# Substitutions in a minibinder against methenyltetrahydrofolate cyclohydrolase

The starting design was a 70-residue minibinder that lay with its second and third helices against a bacterial methenyltetrahydrofolate cyclohydrolase. All structures and changes in binding described here were predicted, not measured.

Target sequence: MKLVDMTICEFSDEVDSKSPAPGGGSVSALAANIGVGLSRMMAHLSFGKQKYESLDKSIRVEFLNRFNQLSDIRQELVDLIDKDTESFNEFMKAIKLPKNTKEQINYRNNAIQDATLFSIDIPFKTAKKSLKALNIIDYILEYGNQNTITDLGVGVLMLYTGVEGAVLNVKGNLKLLENQELKEYYNKECQSILNQAILIKDSILSTIHNKL

Starting binder sequence: SPMTRERFLALLAETSAELEAGGGMSYQAFLNLYHLAREADRTAAERDETDDPDELPDMAIDLFDKFYPQ

Computed backbone of the complex, before any changes:
């Protein structure tokens, strides 16, 4: 059964169990997806209001552009929830391949490398997409319906959880990657992503707290 | 310091006892165990302590499969 087909309670119960999955990777993608939804809620509640409709046209065009980009990001994040579990299953399948002949050993080693890269790339995408969302919600903070600013604040926290939670998963899976150049690449990119996300999260939350 | 065969076998026994007592193992915990098994396997090969270079990783897989079949 796909994780995204579970009720909220079913998903929560499965996490609160001895099951090896779903775990932090799937939860990070879900958190980010909900965070985008909260950001778009503030935008939804701005359309049709006189304050928004009286904004300069160029501002409204860019606001709508970012609103639409967030829709794409949200869909991409939901797709990553089940891909996290899929990557675990592919890794388990790879390490159980036969290894009695030289050809089998070579095939198995390649399959393990491919599955390891898959298991790193899924949370890496979650982190990147979560950061991309964080980078574009400032327009909603600035021009959106200020009556819903606390929902945006919760959204920022969920998006940040998506970033750091996914980075933790990338780092955990990097232990199994043998390619040192790719290890350095992912470590460097993850640190950059996390540093940027911290700055954006702190700035937006500080602004929100000051308005309350 | 690198994981040794002796230390890994002690870790594996402890992990097995925890699972028998009703504990669980997340995907990330298994990946860490498997990583340590591979490290211990390399250490054992360097010291001529094994005739089977996949013994320790196979033990980690077998332990996980015992408690999480399919």
């Amino acid at each position: 059964m796909k994780l995204v087909d579970m009720t909220i309670c079913e998903f929560s119960d499965e996490v609160d169990s001895k099951s090896p999955a779903p775990g932090g990777g799937s939860v990070s993608a879900l958190a980010a997806n909900i965070g985008v939804g909260l950001s778009r809620m503030m935008a939804h509640l701005s359309f049709g209001k006189q304050k928004y409709e009286s904004l300069d046209k160029s501002i409204r065009v860019e606001f709508l552009n970012r609103f639409n980009q967030l829709s794409d990001i949200r869909q991409e994040l939901v797709d990553l929830i089940d891909k996290d579990t899929e990557s675990f299953n592919e890794f388990m399948k790879a390490i159980k391949l036969p290894k009695n002949t030289k050809e089998q050993i070579n095939y198995r080693n390649n399959a393990i490398q491919d599955a390891t890269l898959f298991s790193i790339d899924i949370p890496f995408k979650t982190a990147k997409k979560s950061l991309k969302a964080l980078n574009i919600i400032d327009y909603i903070l600035e021009y959106g319906n200020q009556n819903t600013i606390t929902d945006l604040g919760v959204g920022v926290l969920m998006l940040y959880t998506g970033v750091e939670g996914a980075v933790l998963n990338v780092k955990g899976n990097l232990k199994l990657l043998e390619n040192q150049e790719l290890k350095e690449y992912y470590n460097k990119e993850c640190q950059s992503i996390l540093n940027q996300a911290i700055l954006i999260k702190d700035s937006i939350l500080s602004t929100i707290h000051n308005k309350l | 310091s690198p994981m040794t065969r002796e230390r890994f076998l002690a870790l594996l026994a402890e992990t097995s006892a925890e699972l028998e007592a009703g504990g669980g193992m997340s995907y990330q915990a298994f990946l860490n165990l498997y990583h340590l098994a591979r490290e211990a396997d390399r250490t054992a090969a360097e010291r001529d302590e094994t005739d089977d270079p996949d013994e320790l990783p196979d033990m980690a897989i077998d332990l996980f499969d015992k408690f999480y079949p399919q």

On helix 2, binder Y27, F30, L31 and Y34 covered a hydrophobic patch formed by target F88, F91, M92, I95 and L176, joined by I61 and F64 from helix 3. Salt bridges surrounded this core, linking binder R38 and R42 to target E178, binder D54 and D58 to target K99, and binder D65 to target K96. Binder G22, Y27 and Y68 held the target loop containing K18 and P20.

Each design was built on and compared with the reference, the best design so far, which at first was this one. Substitutions always refer to the binder.

## R38A and F64Q

With R38A and F64Q, the design ranked far worse. It could not be placed reliably on the target, so its contacts are unknown. Alanine cannot replace arginine's salt bridge to target E178, and glutamine is a polar substitute for a ring that lay against target P20, F88 and M92. Either loss could have mattered.

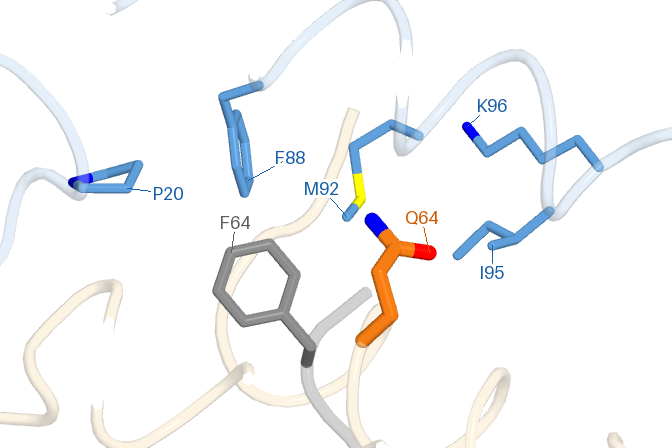
F64Q near target P20, F88, M92, I95 and K96, with the old side chain gray, the new one orange and target residues blue. The close-ups each come from a single predicted structure, whose polar contacts are dashed; the text follows the consensus of the predictions, so the two can differ.

## D58L and D65Y

The predicted effect of D58L with D65Y was strongly negative. The aspartates had paired with target K99 and K96, respectively, and no dependable binding mode emerged after their replacement. Lost charge complementarity is a plausible cause, though the added bulk may also have interfered.

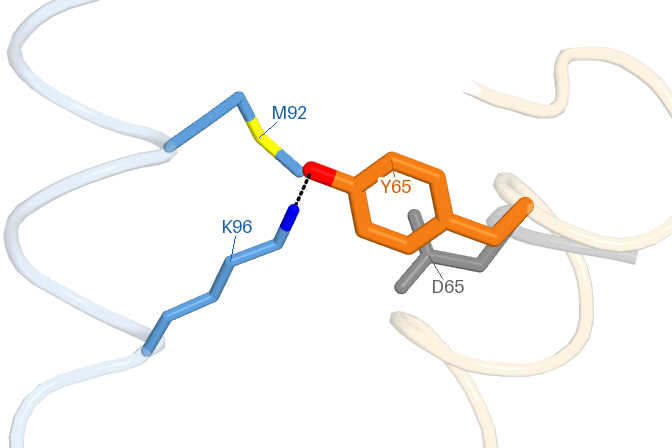
D65Y beside target M92 and K96.

## Y27H

Y27H gave a design expected to be a stronger binder, and it became the reference. Histidine kept the backbone hydrogen bond to target P20 and the contact with F88, while also resting against P20. Binder L31 now reached target F88, although hydrogen bonds from binder Q28 to target N169 and binder N32 to target K175 disappeared. The smaller ring may fit better between the target's loop and helix.

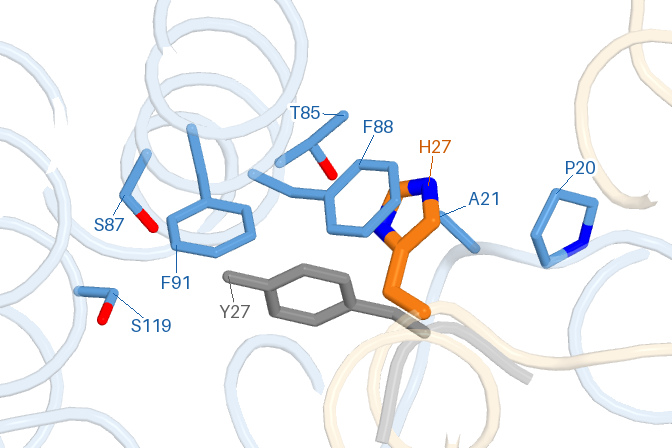
Y27H among target residues including P20, A21, T85 and F88.

## Y34F

Y34F left the ranking about the same and was not kept. Phenylalanine met target F91 and I95 just as tyrosine had, suggesting that the hydroxyl contributed little. Elsewhere, binder D54 lost its salt bridge to target K99 without an evident net cost.

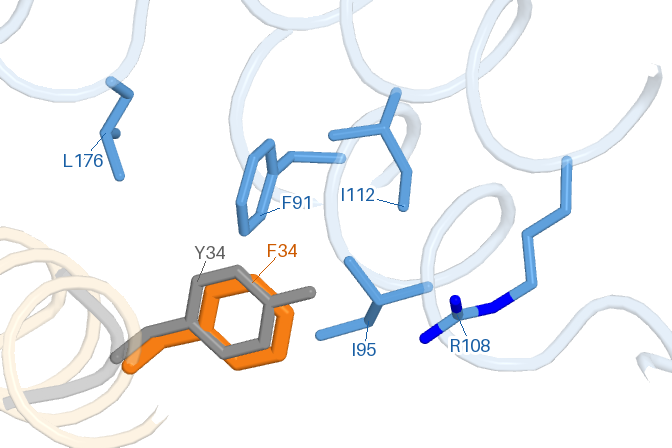
Y34F with target F91, I95, R108, I112 and L176.

## S26W and H27Y

The modelled interface deteriorated sharply with S26W and H27Y. Serine had only grazed target P20, and the much larger tryptophan merely skimmed V15, S17, S19, P20 and P22. Tyrosine kept the backbone hydrogen bond but leaned on target D84 and F88 instead of P20 and F88. Undoing Y27H probably explains part of the decline, and a bulky tryptophan with no snug site may have added to it.

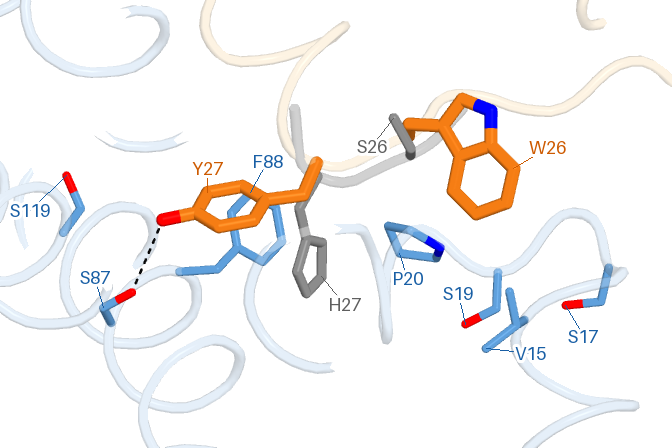
H27Y and S26W near target residues including V15, S17, P20 and F88.

## F30M and D65E

Combining F30M with D65E produced a design expected to be a weaker binder. Phenylalanine had spanned target F88, M92 and I95, whereas methionine reached only F88. Binder F64 also lost its packing against target P20 and F88, as did binder I61 against target K96. Glutamate preserved the salt bridge to K96, so the thinner hydrophobic core seems the likelier cause, though neither substitution was tested alone.

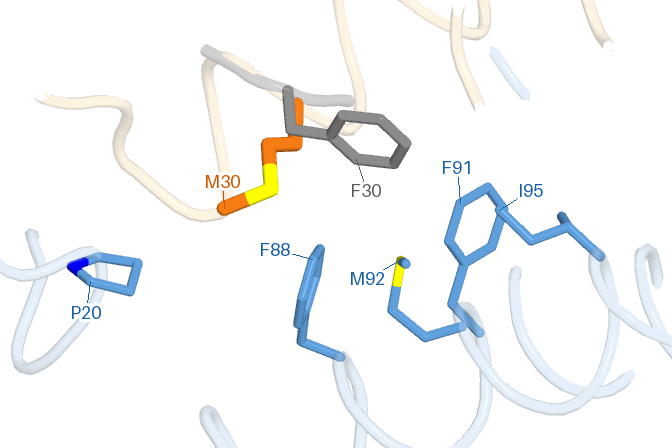
F30M facing target P20, F88, F91, M92 and I95.

## Y34K and F64D

Y34K together with F64D ranked far worse, and the prediction settled on no trustworthy arrangement of the complex. The original rings had covered target F91 and I95, and P20, F88 and M92, respectively. Burying a charge without a partner is costly, which may explain why these nonpolar surfaces did not accommodate the pair.

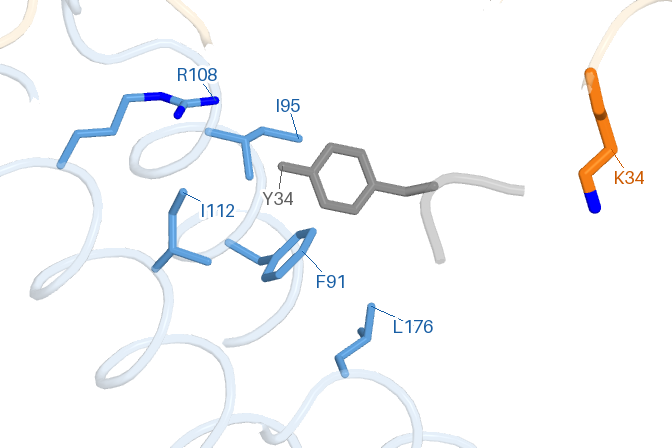
Y34K, laid onto the earlier design's pose, near target F91, I95, R108, I112 and L176.

## H27I and Y34I

For H27I with Y34I, the predicted effect was negative. Isoleucine at 27 retained histidine's contacts with target P20 and F88. At 34, however, it only brushed target F91 and L176, and both it and binder F30 lost hold of target I95. New salt bridges from binder R42 to target E178 and binder D54 to target R108 did not make up the difference. The short, branched side chain at 34 probably lacked the reach of a ring.

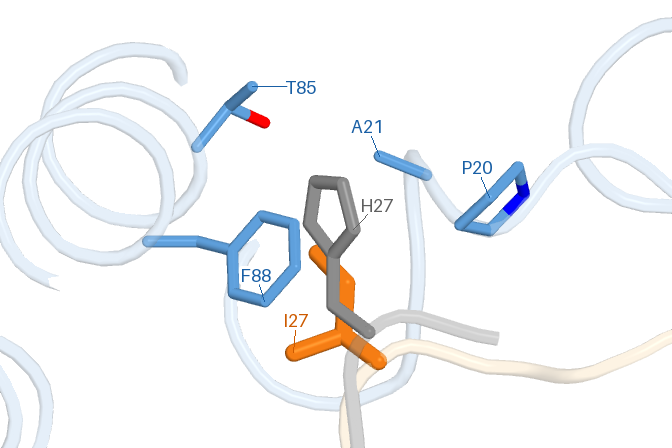
H27I beside target P20, A21, T85 and F88.

## R38V

The predicted effect of R38V was neutral, so the reference stayed. Arginine had formed a salt bridge with target E178 and a hydrogen bond to the backbone of L176, while valine made no lasting contact. Polar interactions at an interface's rim compete with water and may yield little net benefit. This also hints that F64Q was the more damaging half of its earlier pairing with R38A.

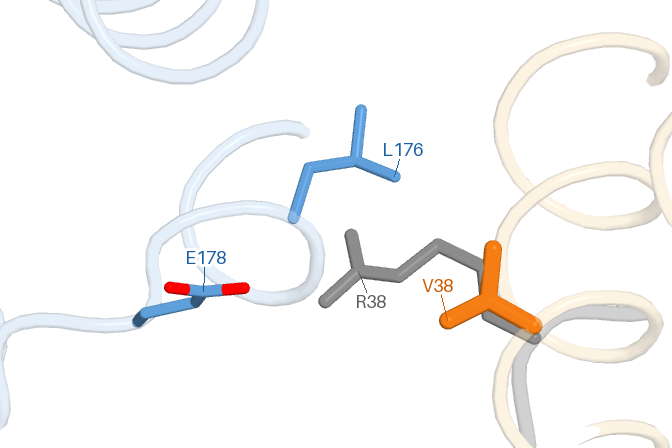
R38V with target L176 and E178.

## Y34W and D54F

The modelled interface improved with Y34W and D54F, and both joined H27 in the new reference. Tryptophan kept the contacts with target F91 and I95 and extended to I112 and L176. Phenylalanine gave up the salt bridge to target K99 but still lay against that residue and also reached I105. Binder H35 gained contact with target L176, and binder R42 paired with target E178. Broader hydrophobic coverage is a reasonable explanation, but the credit cannot be divided between the substitutions.

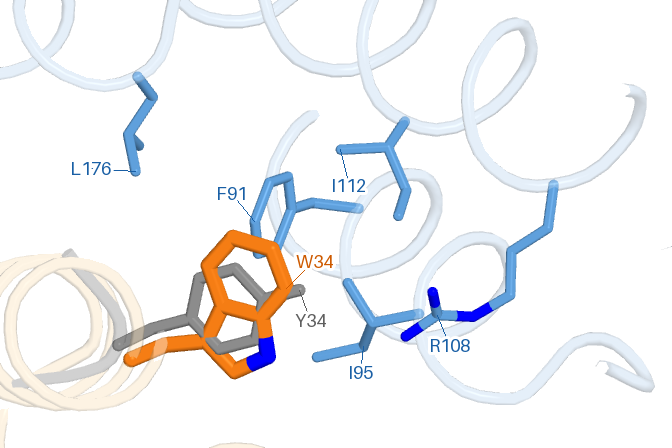
Y34W among target F91, I95, R108, I112 and L176.

## E18A

The E18A design ranked level with the reference and was set aside. This binder position lies on helix 1, where neither glutamate nor alanine engaged the target consistently, so there was probably little to gain or lose.

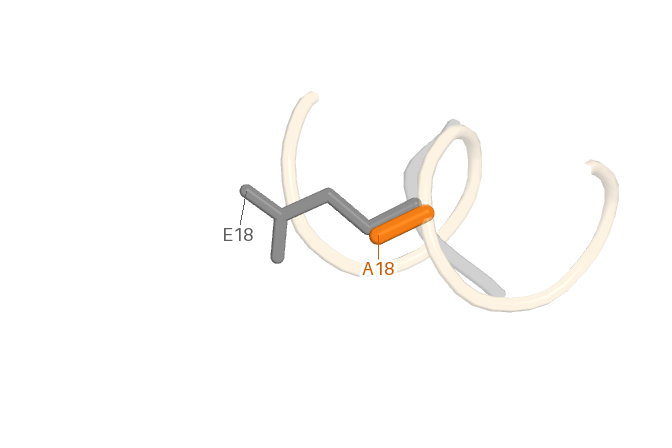
E18A, with no target residue close enough to be drawn.

## H27Q and W34Y

Introducing H27Q and W34Y made the design rank worse. Glutamine kept the interactions with target P20 and F88 and added A21, so the contacts show no obvious defect there. Tyrosine still met target F91 and I95 but fell short of I112 and L176. That smaller footprint may have outweighed a new hydrogen bond from binder H35 to the backbone of target K175.

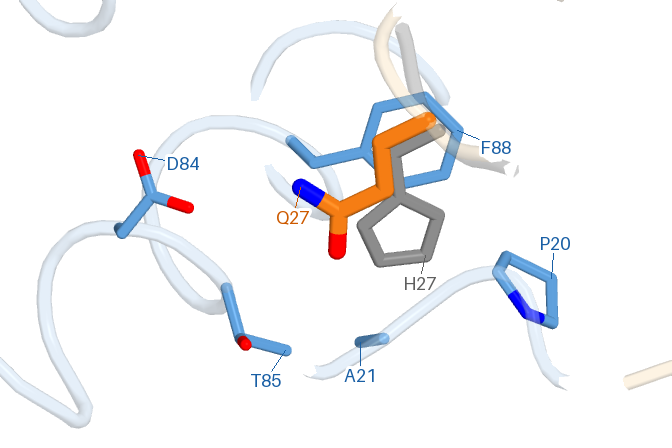
H27Q near target P20, A21, D84, T85 and F88.

## D58H

D58H alone yielded what is expected to be a weaker binder. Aspartate's salt bridge to target K99 gave way to a glancing contact from the mostly uncharged histidine. With phenylalanine now at binder position 54, D58 had been that lysine's remaining acidic partner, which may have made its charge especially useful.

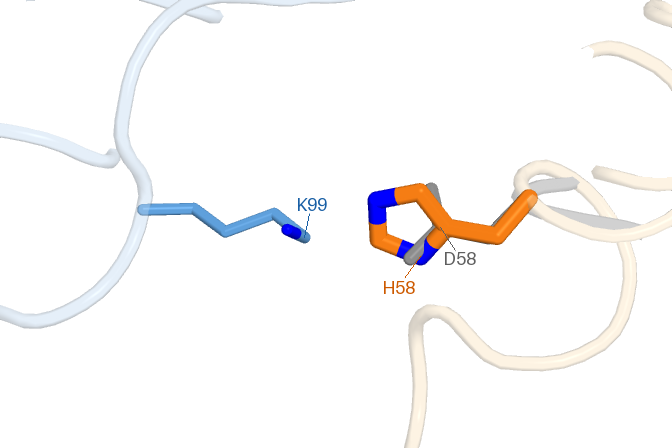
D58H beside target K99.

## W34L and D65Y

W34L combined with D65Y had a large negative predicted effect. Leucine touched only target F91, giving up I95, I112 and L176. Tyrosine lay against target M92 and K96 but could not replace the salt bridge to K96. Binder H35 gained a hydrogen bond to the backbone of target K175, apparently too little to offset the lost packing and charge pairing.

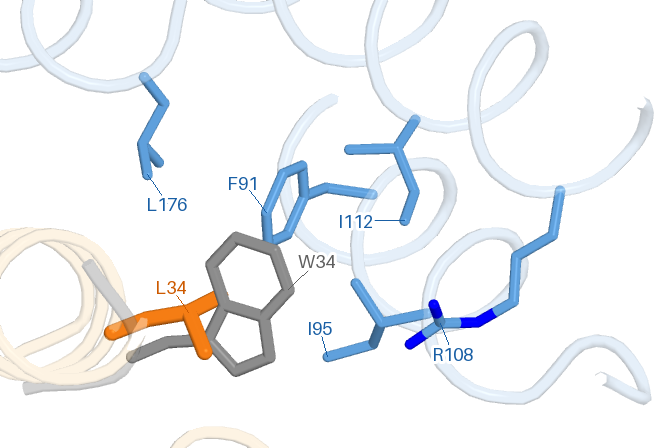
W34L facing target F91, I95, R108, I112 and L176.

## L31K and P57T

With L31K and P57T, the design ranked far better and became the reference. Lysine preserved leucine's contacts with target F88, F91 and L176 and added a hydrogen bond to N173. Binder Q28 switched from target N173 to the backbone of G172. Lysine may suit this site because its hydrocarbon stem can pack while its amino group reaches a polar partner.

Neither proline nor threonine at 57 made persistent contact with the target, but replacing proline could have altered the geometry of helix 3. The gain therefore belongs to the pair.

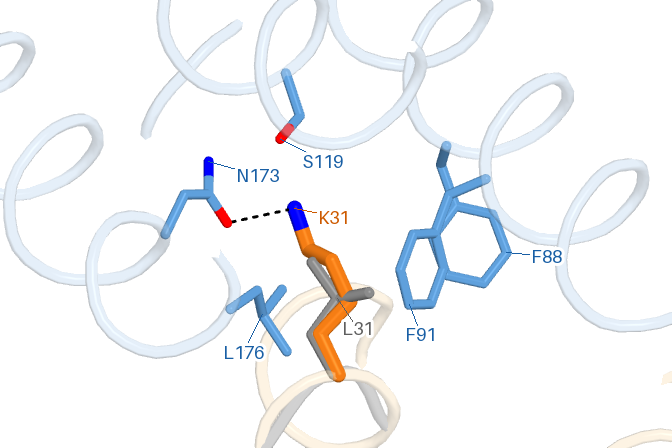
L31K among target F88, F91, S119, N173 and L176.

## The final design and what the target favors

The best design of the series carried Y27H, L31K, Y34W, D54F and P57T. It ranked far better than the start, and its interface was predicted with confidence.

Final binder sequence: SPMTRERFLALLAETSAELEAGGGMSHQAFKNLWHLAREADRTAAERDETDDPFELTDMAIDLFDKFYPQ

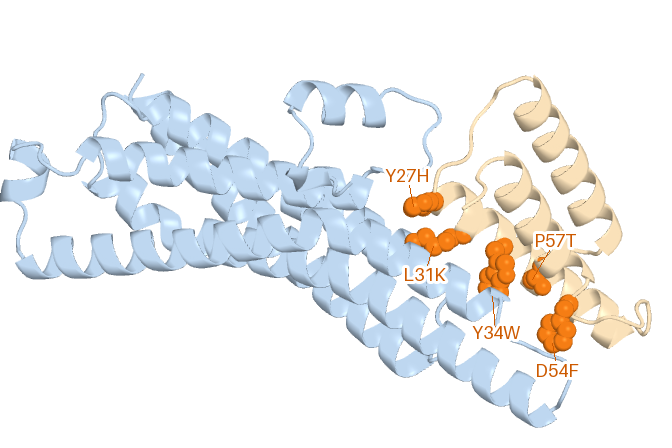
The final complex, with the target pale blue, the binder pale orange and side chains that differ from the start as orange spheres.

The predictions favor broad aromatic coverage of target F88, F91, M92, I95 and L176, supplied by binder F30, W34 and F64. They prefer histidine to tyrosine at binder position 27, beside target P20. They also favor binder K31, which combined packing with a hydrogen bond to target N173, and binder F54 near target I105, although K31 was introduced only with T57, and F54 only with W34.

At the rim, the predictions favor acidic residues at binder positions 58 and 65, opposite target K99 and K96, with the clearer evidence for 58. Binder R38 and E18 each tolerated a replacement. The changes to avoid, judging mostly from paired substitutions, are smaller aliphatic or charged side chains at 34, polar ones at 64, loss of the ring at 30, tryptophan at 26, and removal of the acids at 58 and 65.